Engineer: The target is a bacterial DUF4440 domain-containing protein, with this sequence: MRTLLIIAVLLAASAGGANAQTPAREAELRAAIASFRTALNSGDSVAFFRLLAPDLEVFAPGAHPIRGTAARESFRPLFTAMKTEISPFTSEEITLAGDIAIQRHTFTLSTTPRSGGPTTSSMGSGLHIWKRSPEGRWQIVKDIWTNPPAR

The starting design is a 93-residue minibinder: GRRYRRRLNVFFLFFNMLSITIEIEDDDGDYTIYAFVVLFKTADGNYDIDFDAIVEDEDGDISPLEEIVLGDIPEDKIEDVIDDLIDEAIEEV

Here is the predicted structure of the unmutated complex.
Amino acid sequence: MRTLLIIAVLLAASAGGANAQTPAREAELRAAIASFRTALNSGDSVAFFRLLAPDLEVFAPGAHPIRGTAARESFRPLFTAMKTEISPFTSEEITLAGDIAIQRHTFTLSTTPRSGGPTTSSMGSGLHIWKRSPEGRWQIVKDIWTNPPAR
Amino acid sequence: GRRYRRRLNVFFLFFNMLSITIEIEDDDGDYTIYAFVVLFKTADGNYDIDFDAIVEDEDGDISPLEEIVLGDIPEDKIEDVIDDLIDEAIEEV
């Protein structure tokens, strides 16, 4: 007795959900990127740290990578020891893939010691890797940059 | 006894900053101190030091320890001053 196995191919009407959400997710991401710049430039550490994932990994030039609390807290001196401005801060390219986004950026970071002294500036380019939570919050999970040689 | 390990990271290209991580194994529970030291060169060729330390317990709870600003430290004294500040931070826990 031969058993006939009928394989039913179900076409899911909702299969396009991720693609249909890309413009909304890009708008959310661009708002998070704007918040990053605004938080630095206004000295709002609470808003800034909300944009950093708990498992953040930082790849700074000339340094070993740091992760987690050490990585997150390495940004705190930009708010406590310095007055900080990031201008320009330009998204040269944004690639979105579901809950992951790659922001390739260029920046000029200017810092002025709160204790007194001259402003210094450095230029760089890098990548922020963002991850979207189920609640719709975008946070940076990886931060890597380079600085061009002095001209 | 306490046992600890010290990790040092330096961010030269934003500013002169040291990121120091001290992992402490204690009979009453492990914890980690994160210290961040920013050096600002003064007009006299000395340094102002901004020291900021926090502690993370084994549950991941973070508490501030202290922030200290010291002025006009000669270059040849910086390491000793940082070591003293780290020792003070460890004692605060």
């Amino acid at each position: 007795m031969r058993t006939l196995l009928i394989i039913a191919v179900l076409l899911a009407a909702s299969a396009g959900g991720a693609n249909a959400q890309t413009p909304a997710r890009e708008a959310e991401l661009r708002a998070a990127i704007a918040s990053f710049r605004t938080a630095l430039n206004s000295g709002d550490s609470v808003a800034f740290f909300r944009l950093l994932a708990p498992d953040l990994e930082v790849f700074a030039p000339g340094a070993h990578p740091i992760r987690g609390t050490a990585a997150r807290e390495s940004f705190r001196p930009l708010f406590t020891a310095m007055k900080t401005e990031i201008s320009p801060f330009t998204s040269e390219e944004i690639t979105l893939a579901g809950d992951i986004a790659i922001q390739r950026h260029t920046f000029t970071l200017s810092t002025t010691p709160r204790s007194g002294g001259p402003t210094t500036s450095s230029m760089g380019s890098g990548l922020h890797i963002w991850k979207r939570s189920p609640e719709g919050r975008w946070q940076i999970v990886k931060d890597i940059w380079t600085n061009p040689p002095a001209r | 006894g306490r046992r600890y390990r010290r990790r040092l990271n330096v961010f030269f290209l934003f500013f002169n900053m040291l990121s120091i991580t001290i992992e402490i194994e204690d009979d009453d529970g492990d914890y980690t101190i994160y210290a961040f030291v920013v050096l600002f060169k003064t007009a006299d060729g000395n340094y102002d030091i901004d020291f900021d330390a926090i502690v993370e317990d084994e549950d991941g709870d973070i508490s501030p320890l202290e922030e200290i600003v010291l002025g006009d430290i000669p270059e040849d004294k910086i390491e000793d001053v940082i070591d003293d500040l780290i020792d003070e931070a460890i004692e605060e826990v």

How does it sit?

Analyst: Every structure and binding outcome here is computed, not measured. The binder lays a sheet against a helical stretch of the target. Binder Y34, F36, V38 and F40 run along target T69, A70, E73, S74, P77, M82 and P113. On the next strand, D50, I54 and E56 meet target A81, E73 and T69. Across the sheet, binder N9, F11, F14, F15 and M17 add further packing.

Engineer: True or false: F14→I with F40→L weakens binding.

Analyst: True, it is predicted to weaken. Binder F14 packs against target L109, and F40 against M82 and P113. With both rings replaced by smaller side chains, no reliable pose emerges. Lost packing area is a plausible cause, and the starting design remains the incumbent, our best so far.

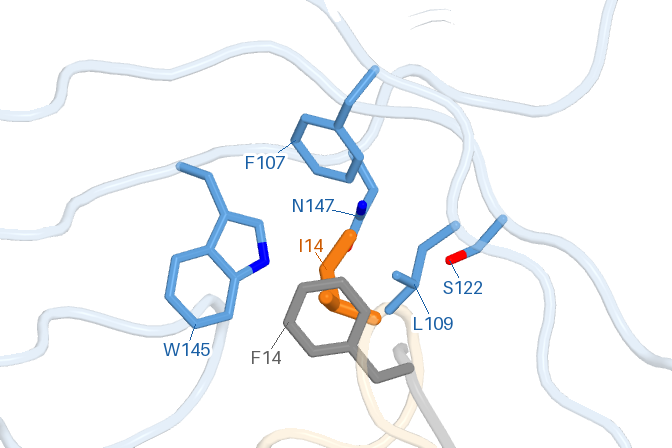
F14→I near target F107, L109 and W145, with the old side chain gray, the new one orange and target residues blue. Throughout, dashed lines are the polar contacts of just the one model drawn; the text goes by what most predictions agree on, which may be fewer bonds.

Engineer: Would V10→N with I54→N be worth keeping?

Analyst: No, predicted binding declines sharply, and the pose becomes uncertain. Binder V10 only grazes target G62 and A63, while I54 rests on E73. Asparagine is more polar and less suited to strands, so either swap could unsettle the sheet.

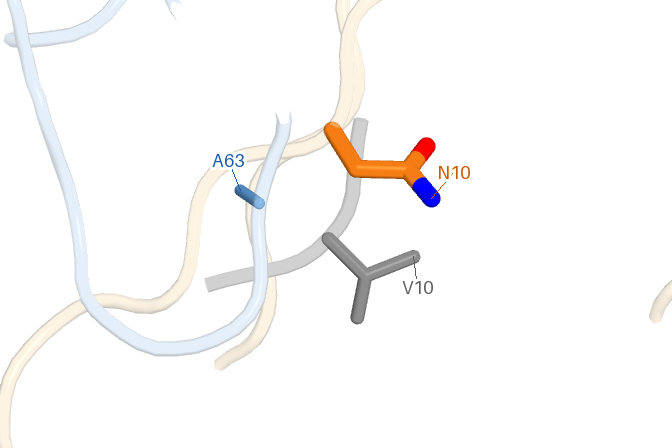
V10→N beside target A63.

Engineer: What is the net effect of F15→L with E56→L?

Analyst: A predicted net loss, with no dependable placement. Binder F15, in a loop, packs on target M82, and E56 hydrogen-bonds to T69. Leucine offers neither the ring nor the hydrogen bond, and either loss could matter.

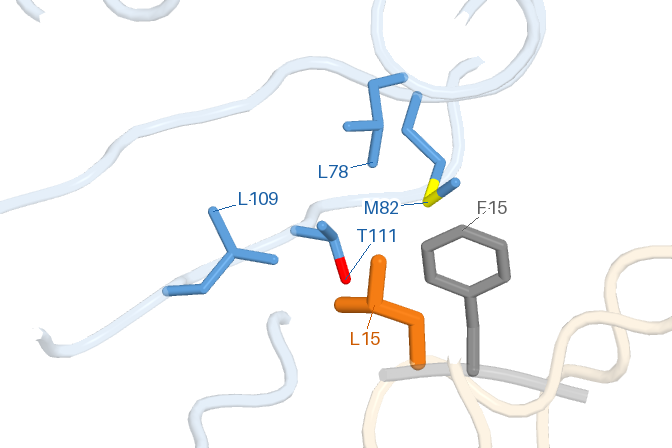
F15→L among target L78, M82, L109 and T111.

Engineer: What's the binding outcome of I54→S with E56→D?

Analyst: A large predicted reduction, leaving the pose unresolved. Serine removes most of the surface that I54 lays on target E73. Aspartate keeps the charge of E56 but may be too short to reach target T69.

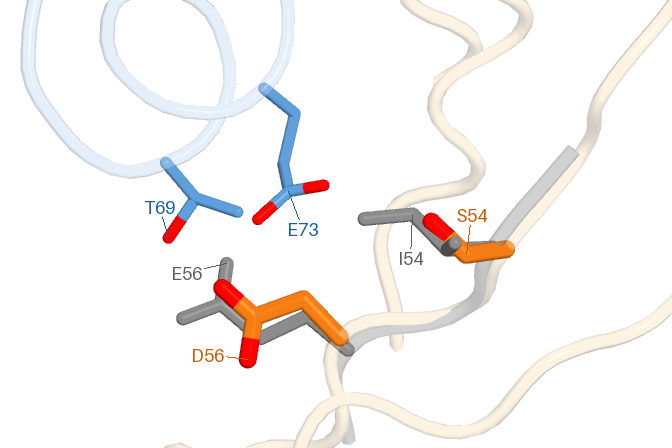
I54→S and E56→D by target T69 and E73, with the variant laid onto the earlier pose.

Engineer: Are F14→M, M17→S and Y34→E together harmful or helpful?

Analyst: Very harmful, by the prediction, and no convincing complex forms. Binder F14 covers target L109, M17 covers S74 and P77, and Y34 covers T69 and A70. The swaps probably strip away too much packing, and they also put a charge near target E73.

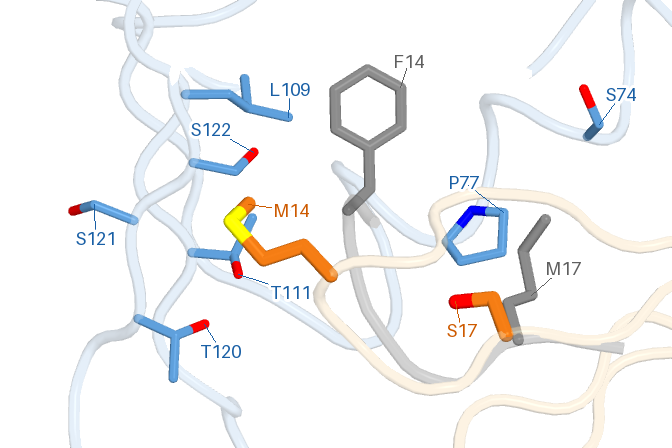
F14→M and M17→S near target S74, P77 and L109, with the variant overlaid on the earlier pose.

Engineer: Is the effect of F11→Q on affinity positive, negative, or null?

Analyst: Positive in the prediction, making this the new incumbent. On the binder's first strand, F11 packs against target A60, A63 and S74, whereas Q11 just brushes A63. Binder N9 also loses target I66. Those contacts don't explain a gain, though shedding the ring may let the sheet settle better.

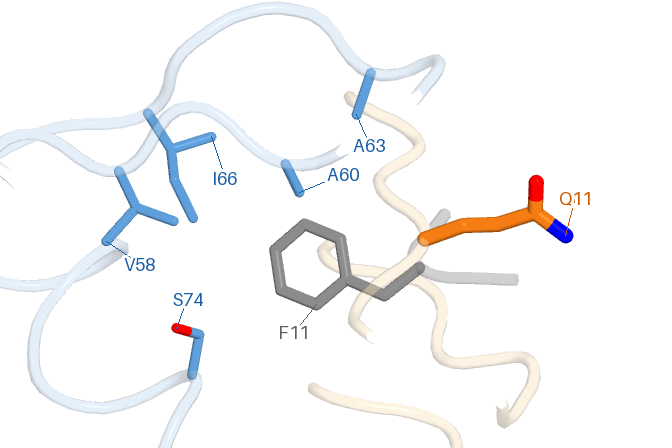
F11→Q near target A60, A63, I66 and S74.

Engineer: True or false: D27→E, Y34→F and D52→H make it a weaker binder.

Analyst: False; predicted binding barely shifts, so the incumbent stays. Binder position 27 has no lasting target contact either way, and F34 covers target T69 and A70 as tyrosine does. D52 skims target R76 and T80, while H52 packs on R76 and hydrogen-bonds to E73. That bond brings no net benefit in this combination.

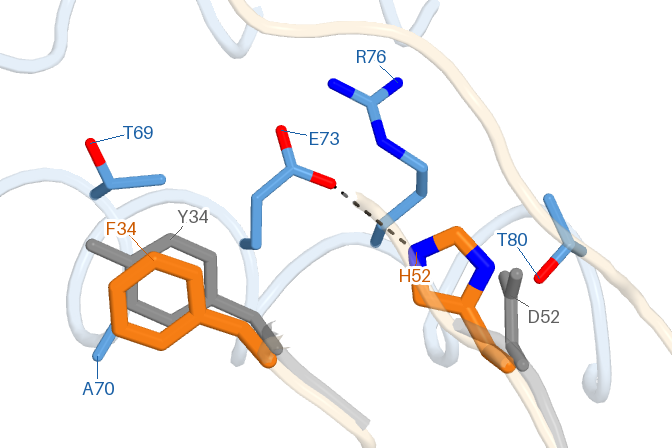
Y34→F and D52→H along target T69, A70, E73 and R76.

Engineer: Would D50→F alone be worth adopting?

Analyst: No, modelled binding declines. Aspartate and phenylalanine both pack on target A81, so the ring finds no new partner. It may leave nonpolar surface exposed for little return.

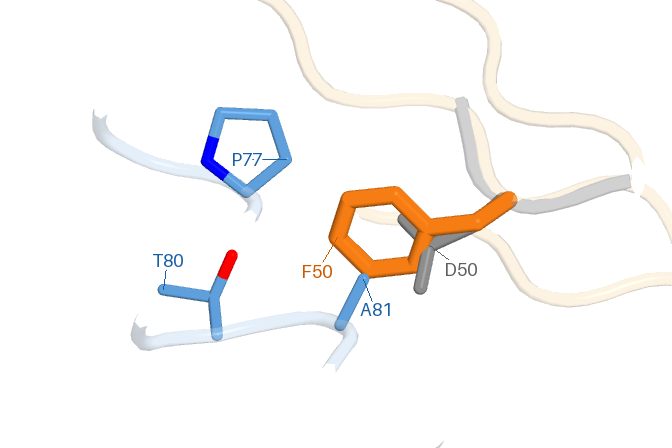
D50→F beside target P77, T80 and A81.

Engineer: What is the net effect of F15→Y, F40→Y and I54→M?

Analyst: A heavy predicted loss, without a trustworthy pose. In the incumbent, binder F15 sits on target L78, M82 and T111, F40 on M82 and P113, and I54 on E73. The added hydroxyls may suit those largely nonpolar patches poorly, and methionine lacks the branching that favors a strand.

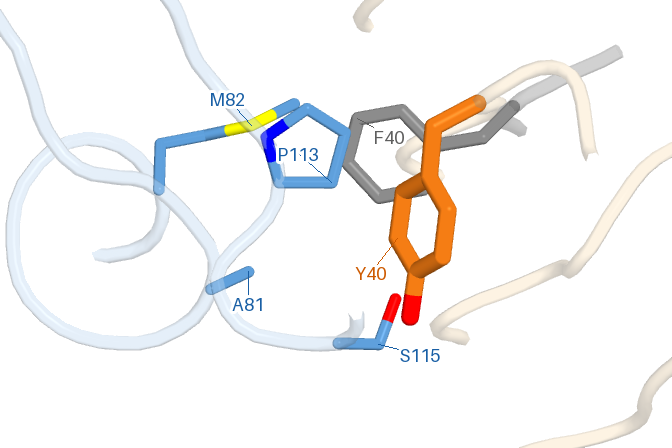
F40→Y near target A81, M82, P113 and S115.

Engineer: What's the outcome of Y34→F, D52→H and I54→V?

Analyst: A large predicted improvement, and all three carry forward. F34 keeps target T69 and A70, H52 packs on R76 where aspartate hardly reaches, and V54 stays on E73. The first two swaps gave no gain alongside D27→E, which points toward valine, a smaller side chain that still suits a strand. It is never tried alone, though, and may depend on its partners.

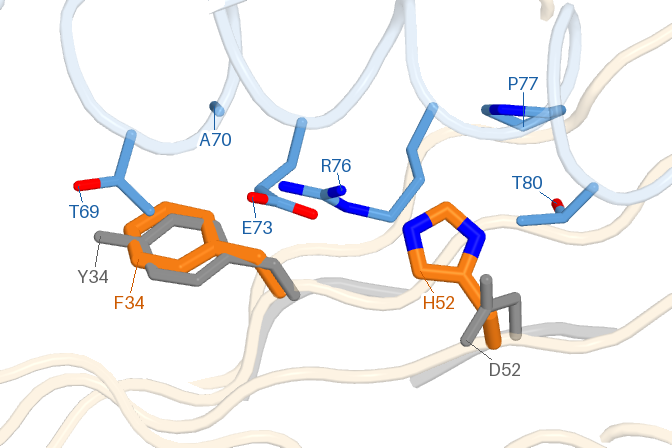
Y34→F and D52→H facing target T69, A70, E73, R76 and P77.

Engineer: Is the set F14→W, Y31→K, A43→P and D50→F harmful or helpful?

Analyst: Helpful, the prediction says, and it becomes the incumbent. Binder F14, by now against target S74, F75 and W145, gives way to a tryptophan on W145. Positions 31 and 43 make no steady target contact. F50 spans target P77, T80 and A81, where D50 meets only A81. That broader footing may explain why the ring is acceptable now, but the four swaps share the credit.

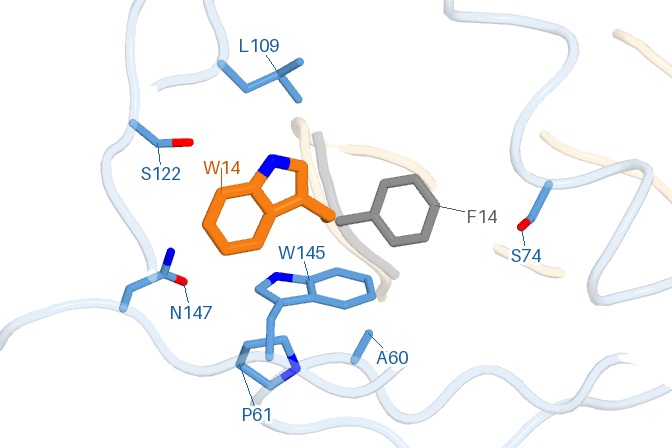
F14→W near target S74, L109 and W145.

Engineer: Is the effect of Q11→M with F34→L positive, negative, or null?

Analyst: Strongly negative, as computed. Binder Q11 now hydrogen-bonds to the backbone of target H64; methionine cannot replace that bond and packs on A63 and I66 instead. L34 still meets target T69 and A70. Binder L13 gains target W145 and W14 gains L78 and L109, while F15 loses L109. The new packing may not repay the lost bond or the lost ring.

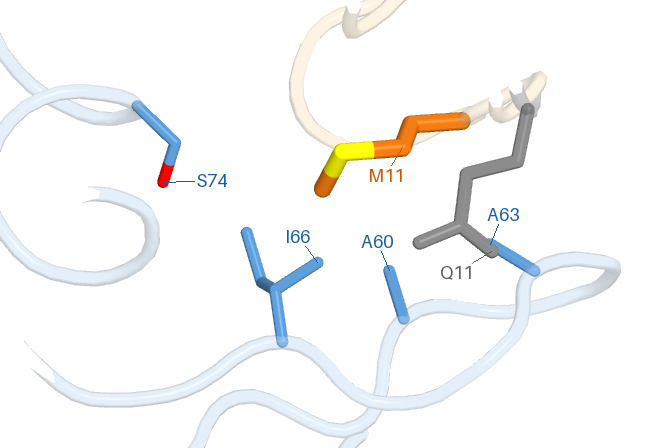
Q11→M near target A63, I66 and S74, with the old binder laid onto the new pose.

Engineer: True or false: F50→L weakens binding.

Analyst: True, it is expected to bind more weakly. Leucine keeps target A81 but loses P77 and T80, and binder F15 loses target L78. Binder L13 gains target I66, H52 gains P77, and E67 hydrogen-bonds to T80, evidently without compensating. This lone swap suggests that the ring's breadth matters in this incumbent.

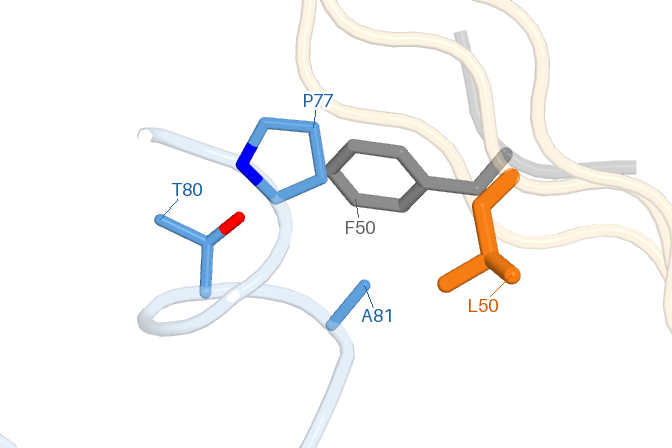
F50→L beside target P77, T80 and A81.

Engineer: Would F15→E, H52→N, I68→G and E91→D be worth keeping?

Analyst: No, predicted binding falls steeply and the placement is unreliable. Glutamate puts a charge where F15 packs on target L78, L109 and T111. Asparagine replaces the histidine that bonds to target E73 and rests on R76. Binder I68 and E91 have no steady target contact, though glycine could loosen the strand at 68. Any of these may contribute.

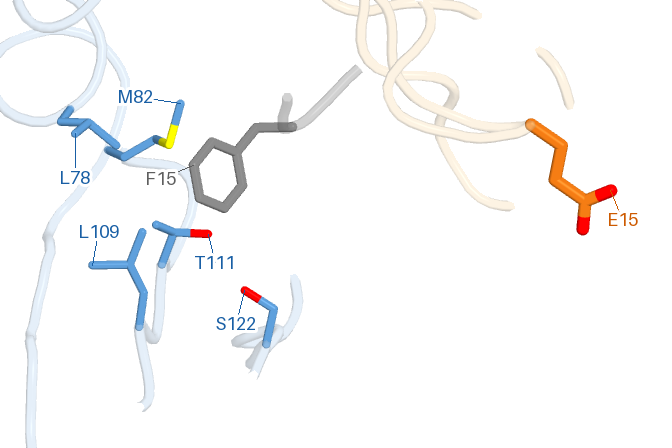
F15→E among target L78, M82, L109 and T111, with the variant placed on the earlier pose.

Engineer: What is the net effect of Q11→T with W14→V?

Analyst: A net loss in modelled binding. T11 only skims target A63 and I66, apparently too short for glutamine's bond to the H64 backbone. V14 meets target L109 instead of W145, giving up the contact between aromatic rings.

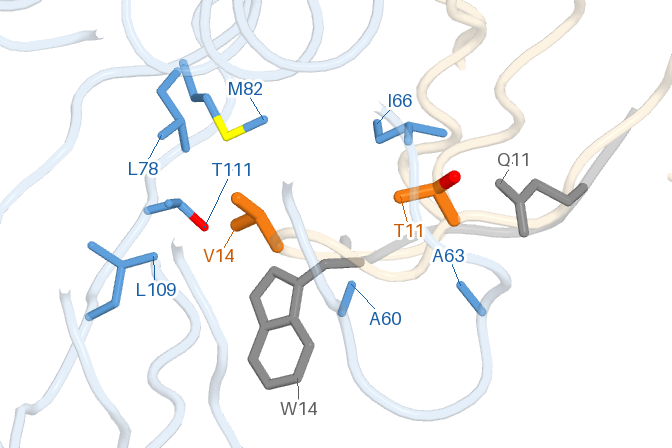
Q11→T and W14→V near target A63, I66, L78 and L109.

Engineer: What's the binding outcome of F50→M?

Analyst: A predicted reduction. Like leucine, methionine holds target A81 and lets go of P77 and T80, while binder L13 picks up target I66. Being nonpolar seems insufficient here; the flat ring covers more of the helix.

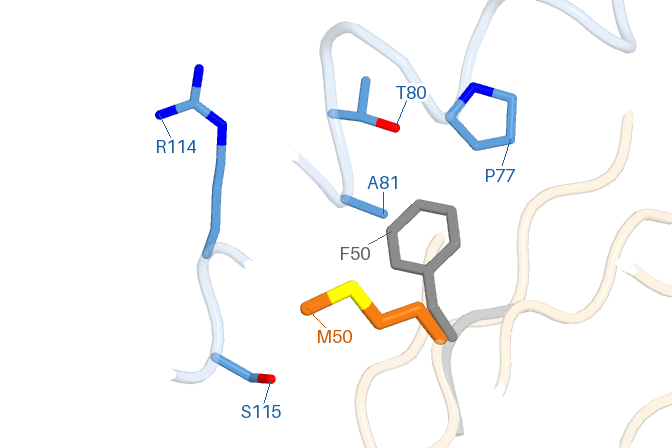
F50→M beside target P77, T80 and A81.

Engineer: Are A53→G and S63→D together harmful or helpful?

Analyst: Helpful in the prediction, so both are kept. Neither binder strand position has a steady target contact before or after. Elsewhere, binder Q11 gains packing on target A63, and H52 on P77. A small adjustment of the sheet could be responsible, but the contacts don't show how.

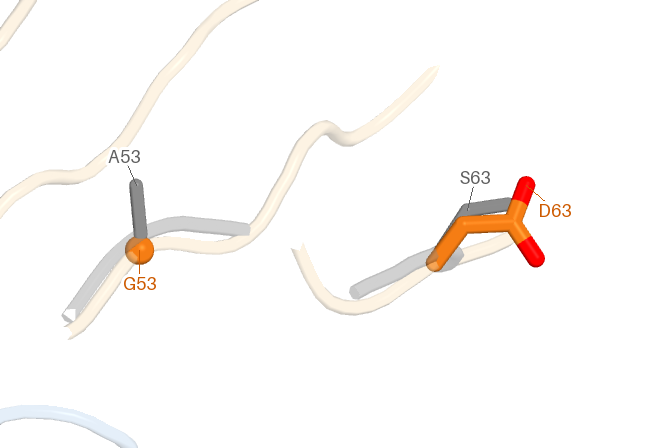
A53→G and S63→D, with no target residue close enough to be drawn.

Engineer: Which design comes out best overall?

Analyst: That last incumbent, predicted to bind far better than the start and with a confidently modelled interface. It carries F11→Q, F14→W, Y31→K, Y34→F, A43→P, D50→F, D52→H, A53→G, I54→V and S63→D.

Its sequence is: GRRYRRRLNVQFLWFNMLSITIEIEDDDGDKTIFAFVVLFKTPDGNYDIFFHGVVEDEDGDIDPLEEIVLGDIPEDKIEDVIDDLIDEAIEEV

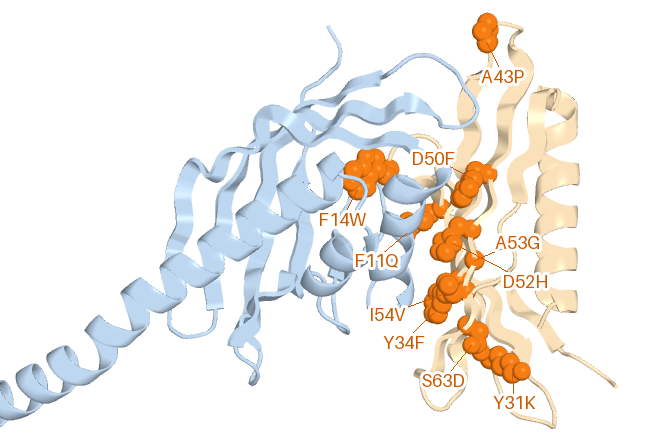
The whole final complex, with the target pale blue, the binder pale orange and side chains that differ from the start as orange spheres.

Engineer: So what does this target want from a binder?

Analyst: The predictions favor a sheet with broad nonpolar side chains over the target's helical face. Binder F34 and F36 cover the stretch from target T69 to S74, M17 and V38 meet P77, and F15 and F40 flank M82. Binder W14 adds aromatic packing on target F75 and W145. At binder position 50, phenylalanine beats leucine and methionine, though it is favored only in a setting where it reaches target P77 and T80.

Polar groups belong where they have partners: binder Q11 with the backbone of target H64, H52 with E73, E56 with T69, and D48 with S115. Against target E73, the favored design has a compact, branched valine at position 54.

The predictions discourage phenylalanine at binder position 11, at least in the starting design. They also argue against shrinking the rings at 14, 15, 34 and 40, adding hydroxyls or charge around target M82, and making 54 polar. Those last warnings come from combined swaps, so they are less certain for any single position.